# Design review: a minibinder for an Actinomycetes Zn-ribbon-like protein

The binder covers a largely hydrophobic helical surface, bordered by an exposed strand edge and a patch of aromatic side chains. This surface belongs to the target, a conserved Actinomycetes protein that contains a Zn-ribbon-like motif and possibly binds RNA.

Target sequence: MGEADLAELLAFIPRWLAVVDAETPRQRAAELNELLTMSSSHPRLTDHADGGWHIHYRDDDLGLAGVVRAVVSVGTALHLTGRGMDRLSRCALAECGRAYGDFTRAGRQRYCSHACANRDAVRRFRARRAERSG

Starting binder, 69 residues: MMKLKFKAPNVSELRRIAKSLESFFKKFGFSNFKIEVDEEKKIITLSFAFDENFSDFMQKFLKKLEEII

The two are predicted to dock like this:
């Protein structure tokens, strides 16, 4: 990965995190639209004889950083519009804080993983025991 | 599956970028993707799925970038 690619990706990440950290669905949509605008010069929908609509990018968007931005932006948009605008969040375990997508049926996932959920449960159990001892 | 298509200016760039993408996605554990190269049309087609693998990829990618800063 070249220096220009790294610089472009580092500039992109705060914008993606703004989508993750949005407080309302309206705000998240606004941040996502800004992300989609900055991620490509002029994407186009096209139809091909062998099936389906595709997003096409011109050669001025070509490069590692450009493709990664497109994948992340479009992937996030399709996840949220297809599964729900609230399905992107930060792990509820304070020491983790990782961004994660919710792919569960119920859409009530609070931790990025079962490991973090278990870790938090153990921590709460130990805290209750310490309070009783005190 | 989602498809993104990118047109390259020449076959040399087409091959270079396809190789770079393959290496990058694999490095960060993104495995639910497919890269197809059409040298006649100079098009890279990237197909990927919107699943937990995508989310895991983002977490690893973000962590690596934070380490570089």
């Amino acid at each position: 990965m070249g220096e220009a690619d790294l610089a472009e990706l580092l500039a992109f990440i705060p914008r993606w995190l703004a989508v993750v950290d949005a407080e309302t669905p309206r705000q998240r949509a606004a941040e996502l639209n800004e992300l989609l605008t900055m991620s490509s010069s002029h994407p186009r929908l096209t139809d091909h004889a062998d099936g389906g609509w595709h997003i096409h990018y011109r050669d001025d968007d070509l490069g590692l950083a450009g493709v990664v931005r497109a994948v992340v932006s479009v992937g996030t948009a399709l996840h949220l519009t297809g599964r729900g605008m609230d399905r992107l969040s930060r792990c509820a375990l304070a020491e983790c804080g990782r961004a994660y997508g919710d792919f569960t049926r119920a859409g009530r996932q609070r931790y990025c993983s079962h490991a973090c959920a278990n870790r938090d449960a153990v921590r709460r159990f130990r805290a209750r025991r310490a309070e009783r001892s005190g | 599956m989602m498809k993104l298509k990118f047109k390259a200016p020449n076959v040399s760039e087409l091959r270079r970028i396809a190789k770079s993408l393959e290496s990058f996605f694999k490095k960060f554990g993104f495995s639910n993707f497919k890269i197809e190269v059409d040298e006649e049309k100079k098009i890279i087609t990237l197909s990927f799925a919107f699943d937990e693998n995508f989310s895991d990829f983002m977490q690893k990618f973000l962590k690596k970038l934070e380490e570089i800063i």

The binder's first strand pairs with the target's strand at Ile55 and Tyr57. Its first helix and third strand rest on the target helix carrying Val67 and Val71, while its second helix stretches from target Phe103 past Trp16 to Leu6.

All structures and binding effects described here are computed, not measured. Each variant is built on the working design, the best one so far, and judged against it.

## 1. F50M and Q59M

Binder Phe50, in a loop, rests on target Gly75 and makes a backbone hydrogen bond to Arg83. Gln59, in the binder's second helix, touches target Arg98 and bonds to the Ala99 backbone. In a word, the prediction for this pair is worse.

Met50 reaches target Gly75, Leu78 and His79, and Met59 meets Tyr100, but both hydrogen bonds disappear. Weaker packing nearby may add to the cost.

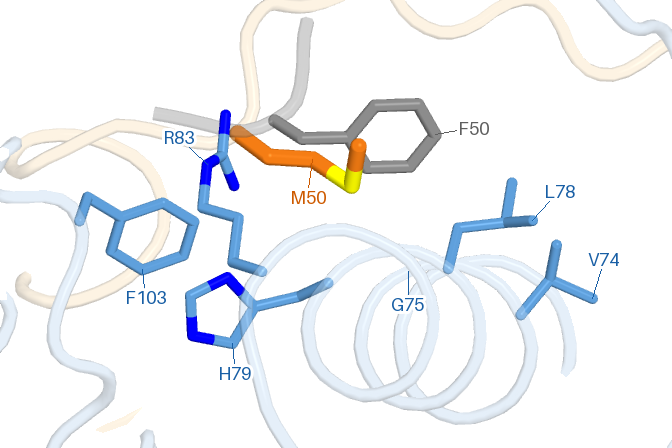
F50M, with the old side chain gray, the new one orange, and target residues including Gly75, Leu78 and His79 blue. The close-ups each come from a single predicted structure, whose polar contacts are dashed; the text counts only contacts that most of the models share.

## 2. F6L and L65R

Phe6, on the binder's first strand, sits among target Tyr57, Leu62, Val67 and Ala70. Leu65, on its second helix, covers target Leu10 and Ile13. If both changes are introduced, the predicted verdict is impairment.

Leu6 keeps only target Leu62, and the backbone bonds to Tyr57 vanish, while Arg65 retains the leucine's partners. The ring may brace the strand pairing, though a charge on a hydrophobic patch could also hurt.

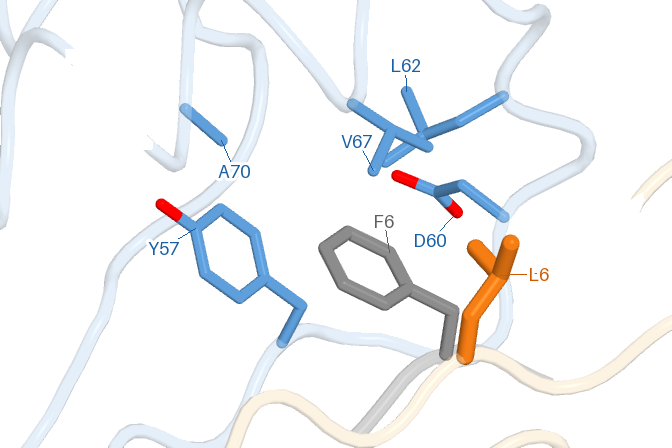
F6L beside target Tyr57, Leu62, Val67 and Ala70.

## 3. K5N and D51Y

Binder Lys5 lies against target His54 and His56 and pairs with the backbone of Ile55 and Tyr57. Binder Asp51, in a loop, only grazes target Phe103. The computed effect on binding is a reduction.

Tyr51 gains contacts with target Leu78, His79, Arg83 and Phe103, but Asn5 holds nothing steadily. Asparagine is a poor strand former, and the lost pairing probably outweighs the new packing.

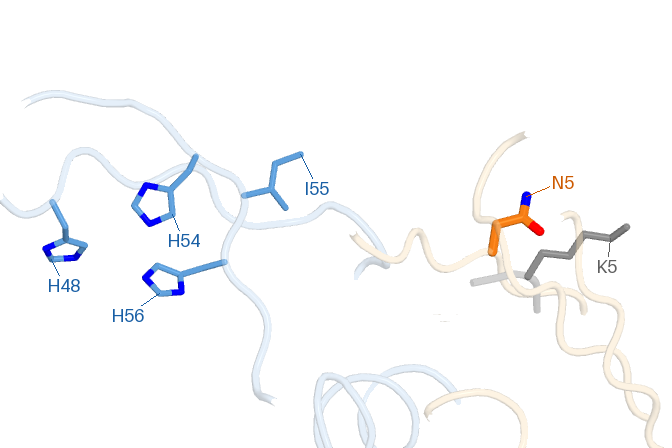
K5N near target His54, Ile55 and His56.

## 4. L21I and F54M

Leu21, on the binder's first helix, touches target Val67, and Phe54, on its second, covers target Val71 and Val72. With these changes, the binder is expected to bind about as tightly, so the working design stands.

Ile21 keeps its partner, while Met54 merely brushes Val71. Binder Lys7 also loses its bond to target Tyr57. The contacts do not explain why these losses cost so little.

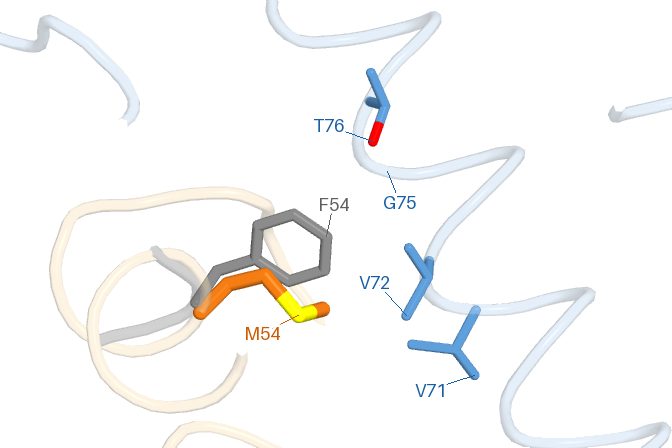
F54M beside target Val71 and Val72.

## 5. F6A and L62M

Binder Phe6 fills the space between target Tyr57, Leu62, Val67 and Ala70. The binder's own Leu62, on the second helix, meets target Ile13 and Trp16. The one-word summary of the prediction is worse.

Met62 preserves both contacts, whereas Ala6 touches only target Tyr57, and the backbone bonds to that residue are lost again. This repetition suggests that a large side chain at position 6 supports the pairing.

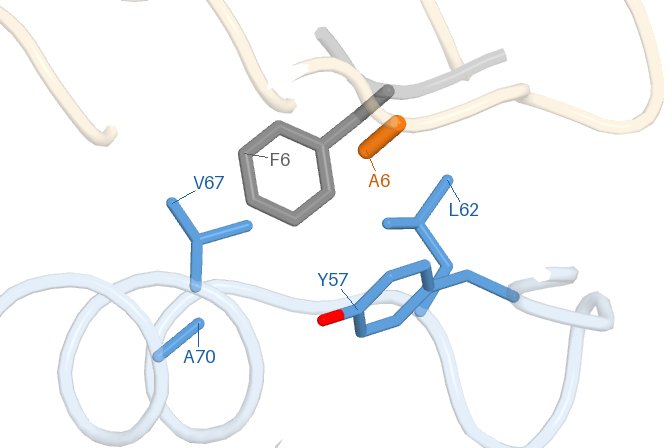
F6A among target Tyr57, Leu62, Val67 and Ala70.

## 6. K3R and S20K

Lys3, on the binder's first strand, skims target Ile55, and Ser20, on its first helix, skims target Leu64. With both replaced, the modelled verdict is essentially no change, and neither is kept.

Arg3 leans on target His54, and Lys20 forms a salt bridge with target Asp5. Such peripheral contacts probably earn little because water competes for them.

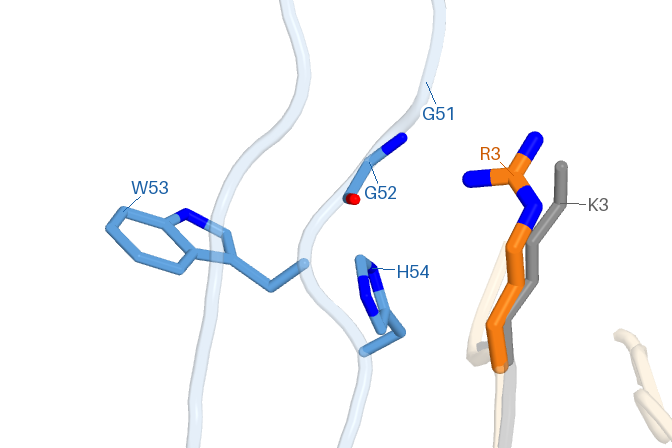
K3R near target Trp53 and His54.

## 7. L4V and K7I

On the binder's first strand, Leu4 reaches target Ile55, Ala70, Val71 and Val74, while Lys7 pairs with the backbone of target Tyr57. Judged against the working design, the predicted effect is reduced binding.

Ile7 extends the pairing to target Asp59, but Val4 now touches only Tyr57. Valine suits a strand, yet here it seems too short to reach the target helix.

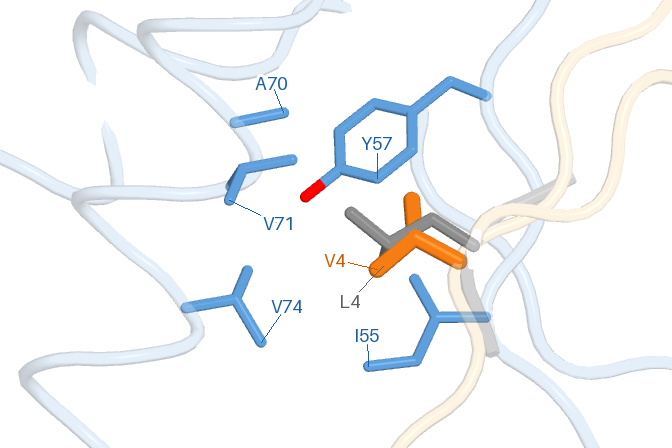
L4V with target Ile55, Tyr57, Ala70, Val71 and Val74.

## 8. I17Q and S55M

Ile17, on the binder's first helix, touches target Leu62. Ser55, on its second, bonds to the backbone of target Gly101 and touches Phe103. With this pair, the binder is expected to bind far more tightly, and both changes enter the working design.

Gln17 keeps the same partner. Met55 trades the hydrogen bond for a place among target Trp16, Leu88, Tyr100 and Phe103. Burying a flexible, nonpolar side chain in this aromatic pocket is the likeliest explanation, although the two changes are not tested separately.

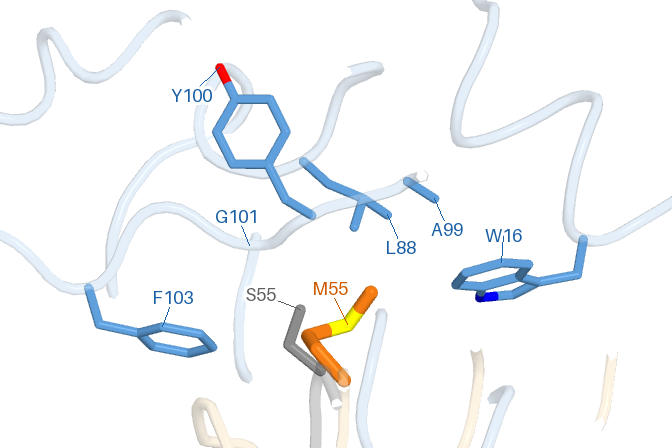
S55M among target Trp16, Leu88, Tyr100 and Phe103.

## 9. F48W and F50L

Phe48, on the binder's third strand, covers target Val71 and Gly75. In the new working design, binder Phe50 spans target Gly75, Thr76, His79 and Phe103, with its backbone bonded to Arg83. Put briefly, the prediction is far worse.

Trp48 retains only Val71, and Leu50 meets just Gly75 and Leu78. Glycine leaves a flat spot on a helix that may suit the original rings, and either replacement could spoil that fit.

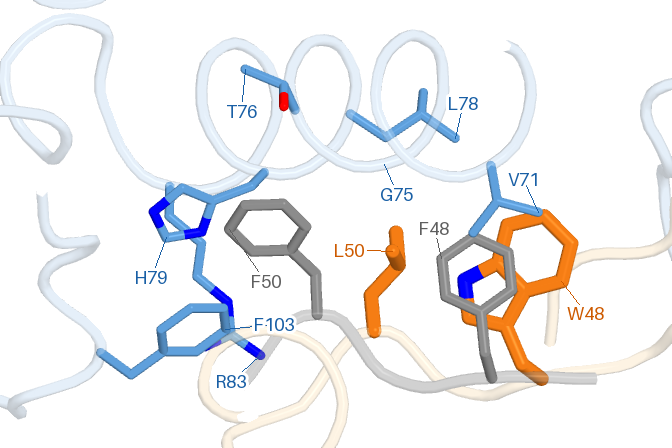
F48W and F50L around target Val71, Gly75, Leu78 and His79.

## 10. K7D and L65S

Binder Lys7 holds target Tyr57 through its backbone, and binder Leu65 lies on target Leu10 and Ile13. If both are changed, the computed verdict is little difference, and the working design stays.

Asp7 keeps the pairing and adds, among other contacts, a salt bridge to target Arg44 and a hydrogen bond to His56. Ser65 scarcely reaches its old partners. Gain and loss may cancel, or neither side chain may matter much.

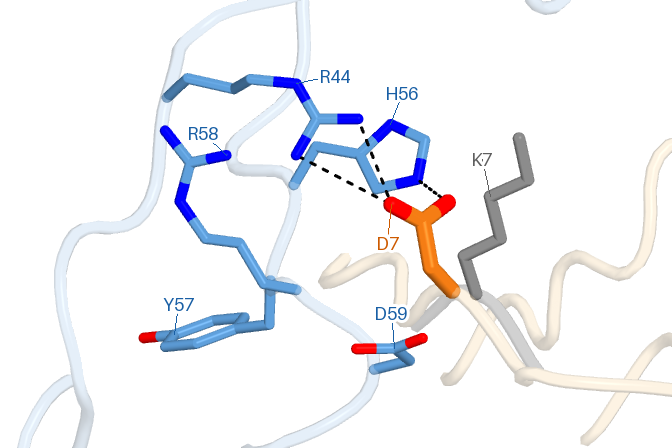
K7D beside target Arg44, His56 and Tyr57.

## 11. P9A and D51E

Both residues sit in binder loops, with Pro9 grazing target Asp59 and Asp51 grazing target Phe103. The effect on predicted binding is a reduction.

Ala9 and Glu51 remain at the fringe, the latter also brushing target Arg83, so the contacts offer no clear explanation. Losing proline's rigidity is one possibility.

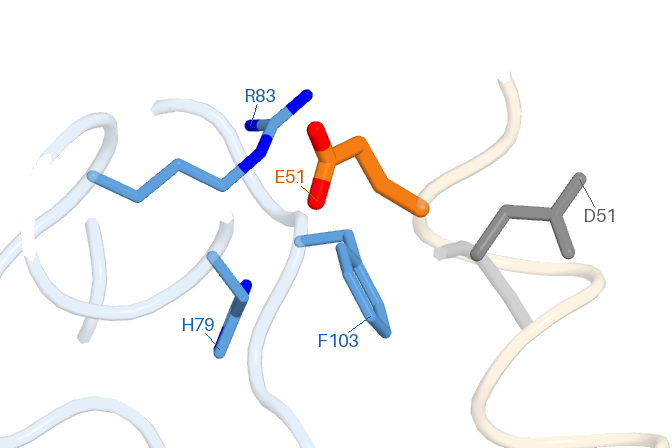
D51E near target His79, Arg83 and Phe103.

## 12. A8H and F54A

Ala8, on the binder's first strand, lightly touches target Asp59 and Leu62, while binder Phe54 covers target Val71 and Val72. With these changes, the binder is expected to bind far less tightly.

His8 settles against the alanine's neighbors, but Ala54 has no lasting contact. Since methionine is tolerated at position 54 in variant 4, the site may need hydrophobic bulk more than a ring. A penalty from His8 cannot be excluded.

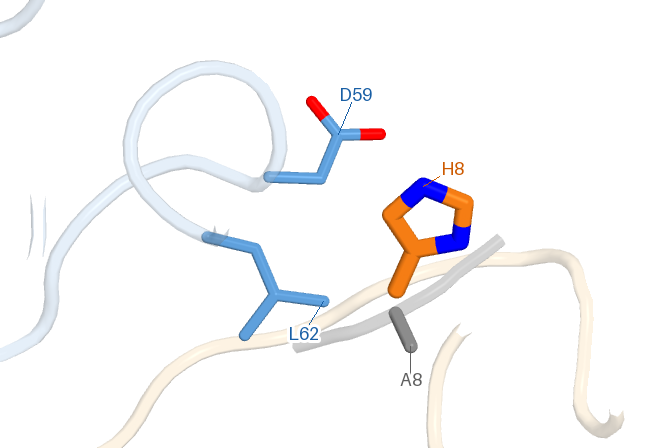
A8H beside target Asp59 and Leu62.

## 13. A8I and M55V

Binder Ala8 lies just within reach of target Asp59 and Leu62, and binder Met55 occupies the pocket of target Trp16, Leu88, Tyr100 and Phe103. The short version of the prediction is much worse.

Ile8 makes no stable contact, and Val55 only skims target Gly101. Short, branched valine seems unable to fill the pocket and is less suited to a helix. However, this variant and the previous one both enlarge Ala8, which may itself be costly.

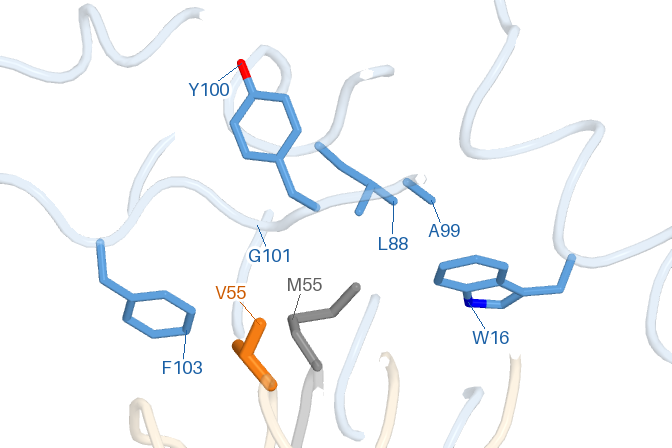
M55V with target Trp16, Leu88, Tyr100, Gly101 and Phe103.

## 14. K7V and Q59N

Binder Lys7 pairs with target Tyr57, while binder Gln59 touches target Arg98 and bonds to the Ala99 backbone. With both changes introduced, the predicted verdict is improvement, and they join I17Q and S55M in the working design.

Val7 adds packing against target His56 and a backbone bond to Asp59, and Asn59 keeps the glutamine's contacts. Valine's preference for strands could help, as could making the same hydrogen bond with asparagine's shorter, less flexible side chain.

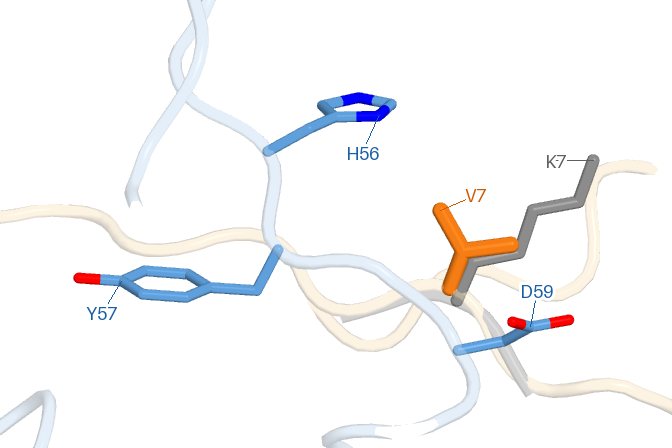
K7V alongside target His56, Tyr57 and Asp59.

## 15. M2V and E13S

Met2, early in the binder's first strand, touches target Gly75 and Leu78. Glu13, on its first helix, has no regular target partner. Against the working design, the computed effect is neutral, and neither change is carried forward.

Val2 keeps Leu78, and Ser13 stays off the interface. A smaller hydrophobic residue appears adequate at this end of the strand.

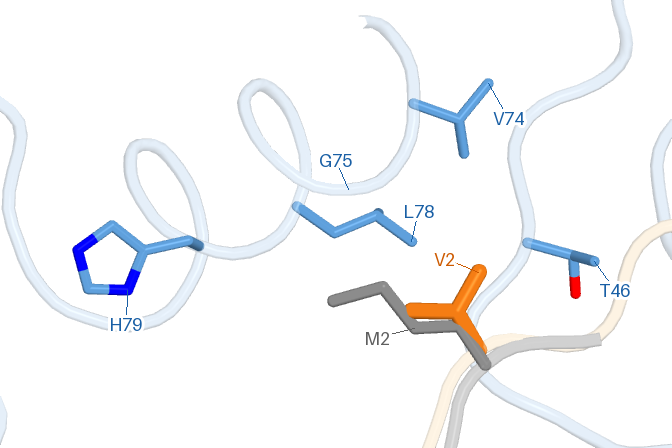
M2V near target Gly75 and Leu78.

## 16. V7K and E66Q

Binder Val7 touches target His56 and pairs with Tyr57 and Asp59, while Glu66, on the binder's second helix, makes no persistent contact. With these changes, binding is expected to be about as tight, so the working design is retained.

The restored Lys7 loses the His56 packing but keeps both backbone pairings, and Gln66 remains free. Valine therefore looks dispensable, which hints that Asn59 contributes in variant 14, although E66Q clouds the comparison.

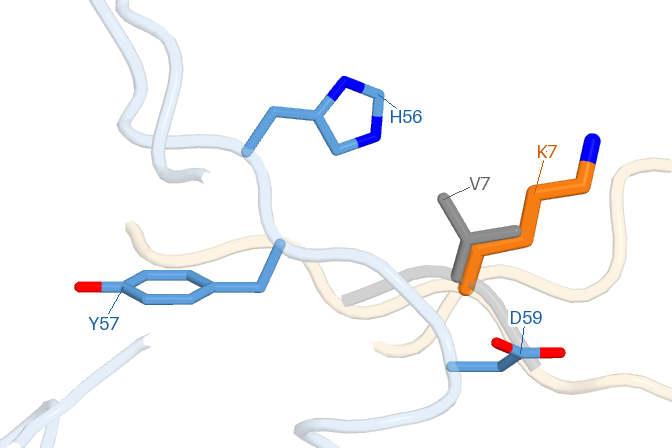
V7K alongside target His56, Tyr57 and Asp59.

## 17. F24Y and F61I

Phe24, on the binder's first helix, lies against target Leu64 and Val68. Phe61, on its second, covers target Leu9 and Ile13. In a word, predicted binding is worse.

Tyr24 keeps its partners and adds target Met1, while Ile61 loses Leu9. The cost could come from the smaller side chain at position 61 or from placing a hydroxyl in nonpolar surroundings at position 24.

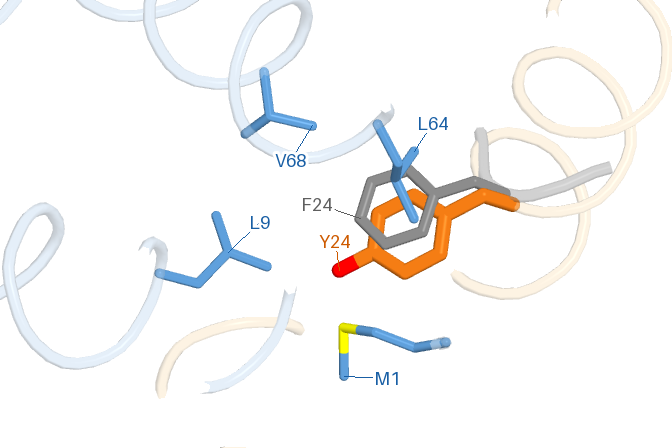
F24Y among target Met1, Leu9, Leu64 and Val68.

## 18. F50T and L65F

Binder Phe50 spans target Gly75, Thr76, His79 and Phe103, and binder Leu65 rests on target Leu10 and Ile13. If both are replaced, the modelled verdict is severe impairment.

Phe65 widens its reach to target Leu6 and Leu9. Thr50 regains the backbone bond to target Arg83 but covers only Gly75 and Leu78. As in variants 1 and 9, losing the ring at position 50 is the likely problem, though crowding by Phe65 remains possible.

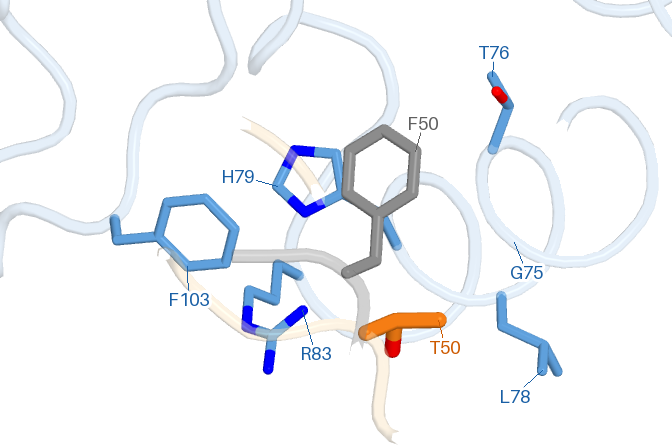
F50T with target Gly75, Leu78, His79, Arg83 and Phe103.

## 19. I44L and N53D

Ile44, on the binder's third strand, just brushes target Leu62, and Asn53, on its second helix, has no consistent target contact. The predicted effect on binding is neutral, and neither change is adopted.

Neither Leu44 nor Asp53 engages the target, which probably explains why these modest substitutions are tolerated.

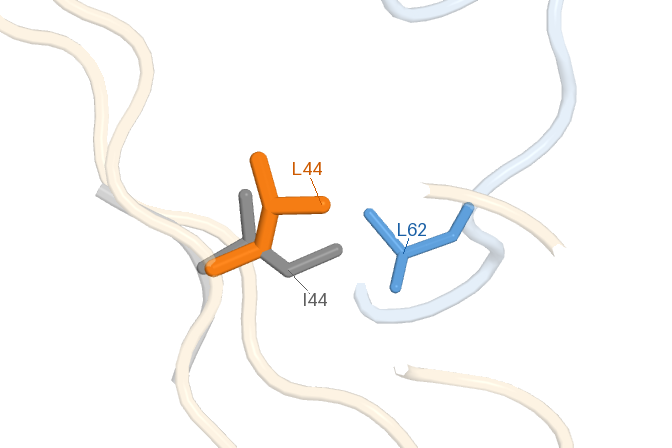
I44L near target Leu62.

## The best design and what the target favors

The best design is variant 14, which carries K7V, I17Q, S55M and Q59N and is predicted to bind far better than the starting binder.

Final sequence: MMKLKFVAPNVSELRRQAKSLESFFKKFGFSNFKIEVDEEKKIITLSFAFDENFMDFMNKFLKKLEEII

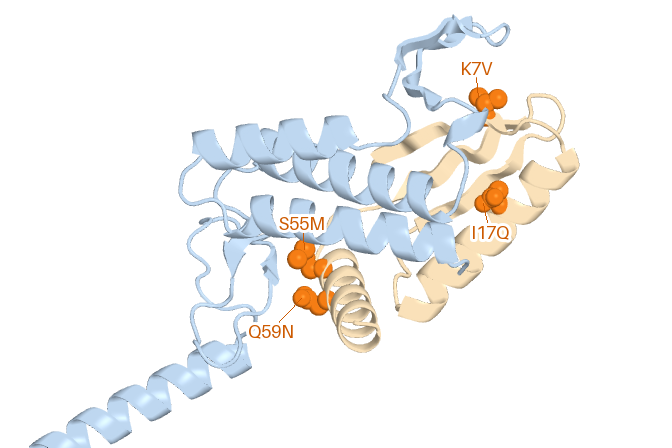
The final complex, with the target pale blue, the binder pale orange, and side chains that differ from the start as orange spheres.

Because the changes come in pairs, the preferences of single positions are inferences. The predictions favor a long, flexible hydrophobic residue at binder position 55, where methionine fills the pocket of target Trp16, Leu88, Tyr100 and Phe103. Nearby, they favor phenylalanines at binder positions 48 and 50 over target Gly75, and hydrophobic bulk at position 54 against target Val71 and Val72. Binder position 59 appears to suit an amide that can bond to the backbone of target Ala99.

Along the target's strand edge, the predictions favor backbone pairing through binder Lys5, flanked by Leu4 and Phe6, whose side chains reach the target helix. Binder Phe24 and Phe61 cover further hydrophobic surface and are best retained. Positions 2, 3, 7 and 20 look more permissive, and the variants that add peripheral salt bridges bring no net predicted gain.

The predictions argue against shrinking binder positions 4, 6, 50 or 55, cutting position 54 down to alanine, or placing asparagine at position 5. Enlarging binder Ala8 and replacing Pro9 also call for caution. Overall, they favor a binder that keeps the strand paired and the hydrophobic sites filled over one that trades either for extra contacts at the rim.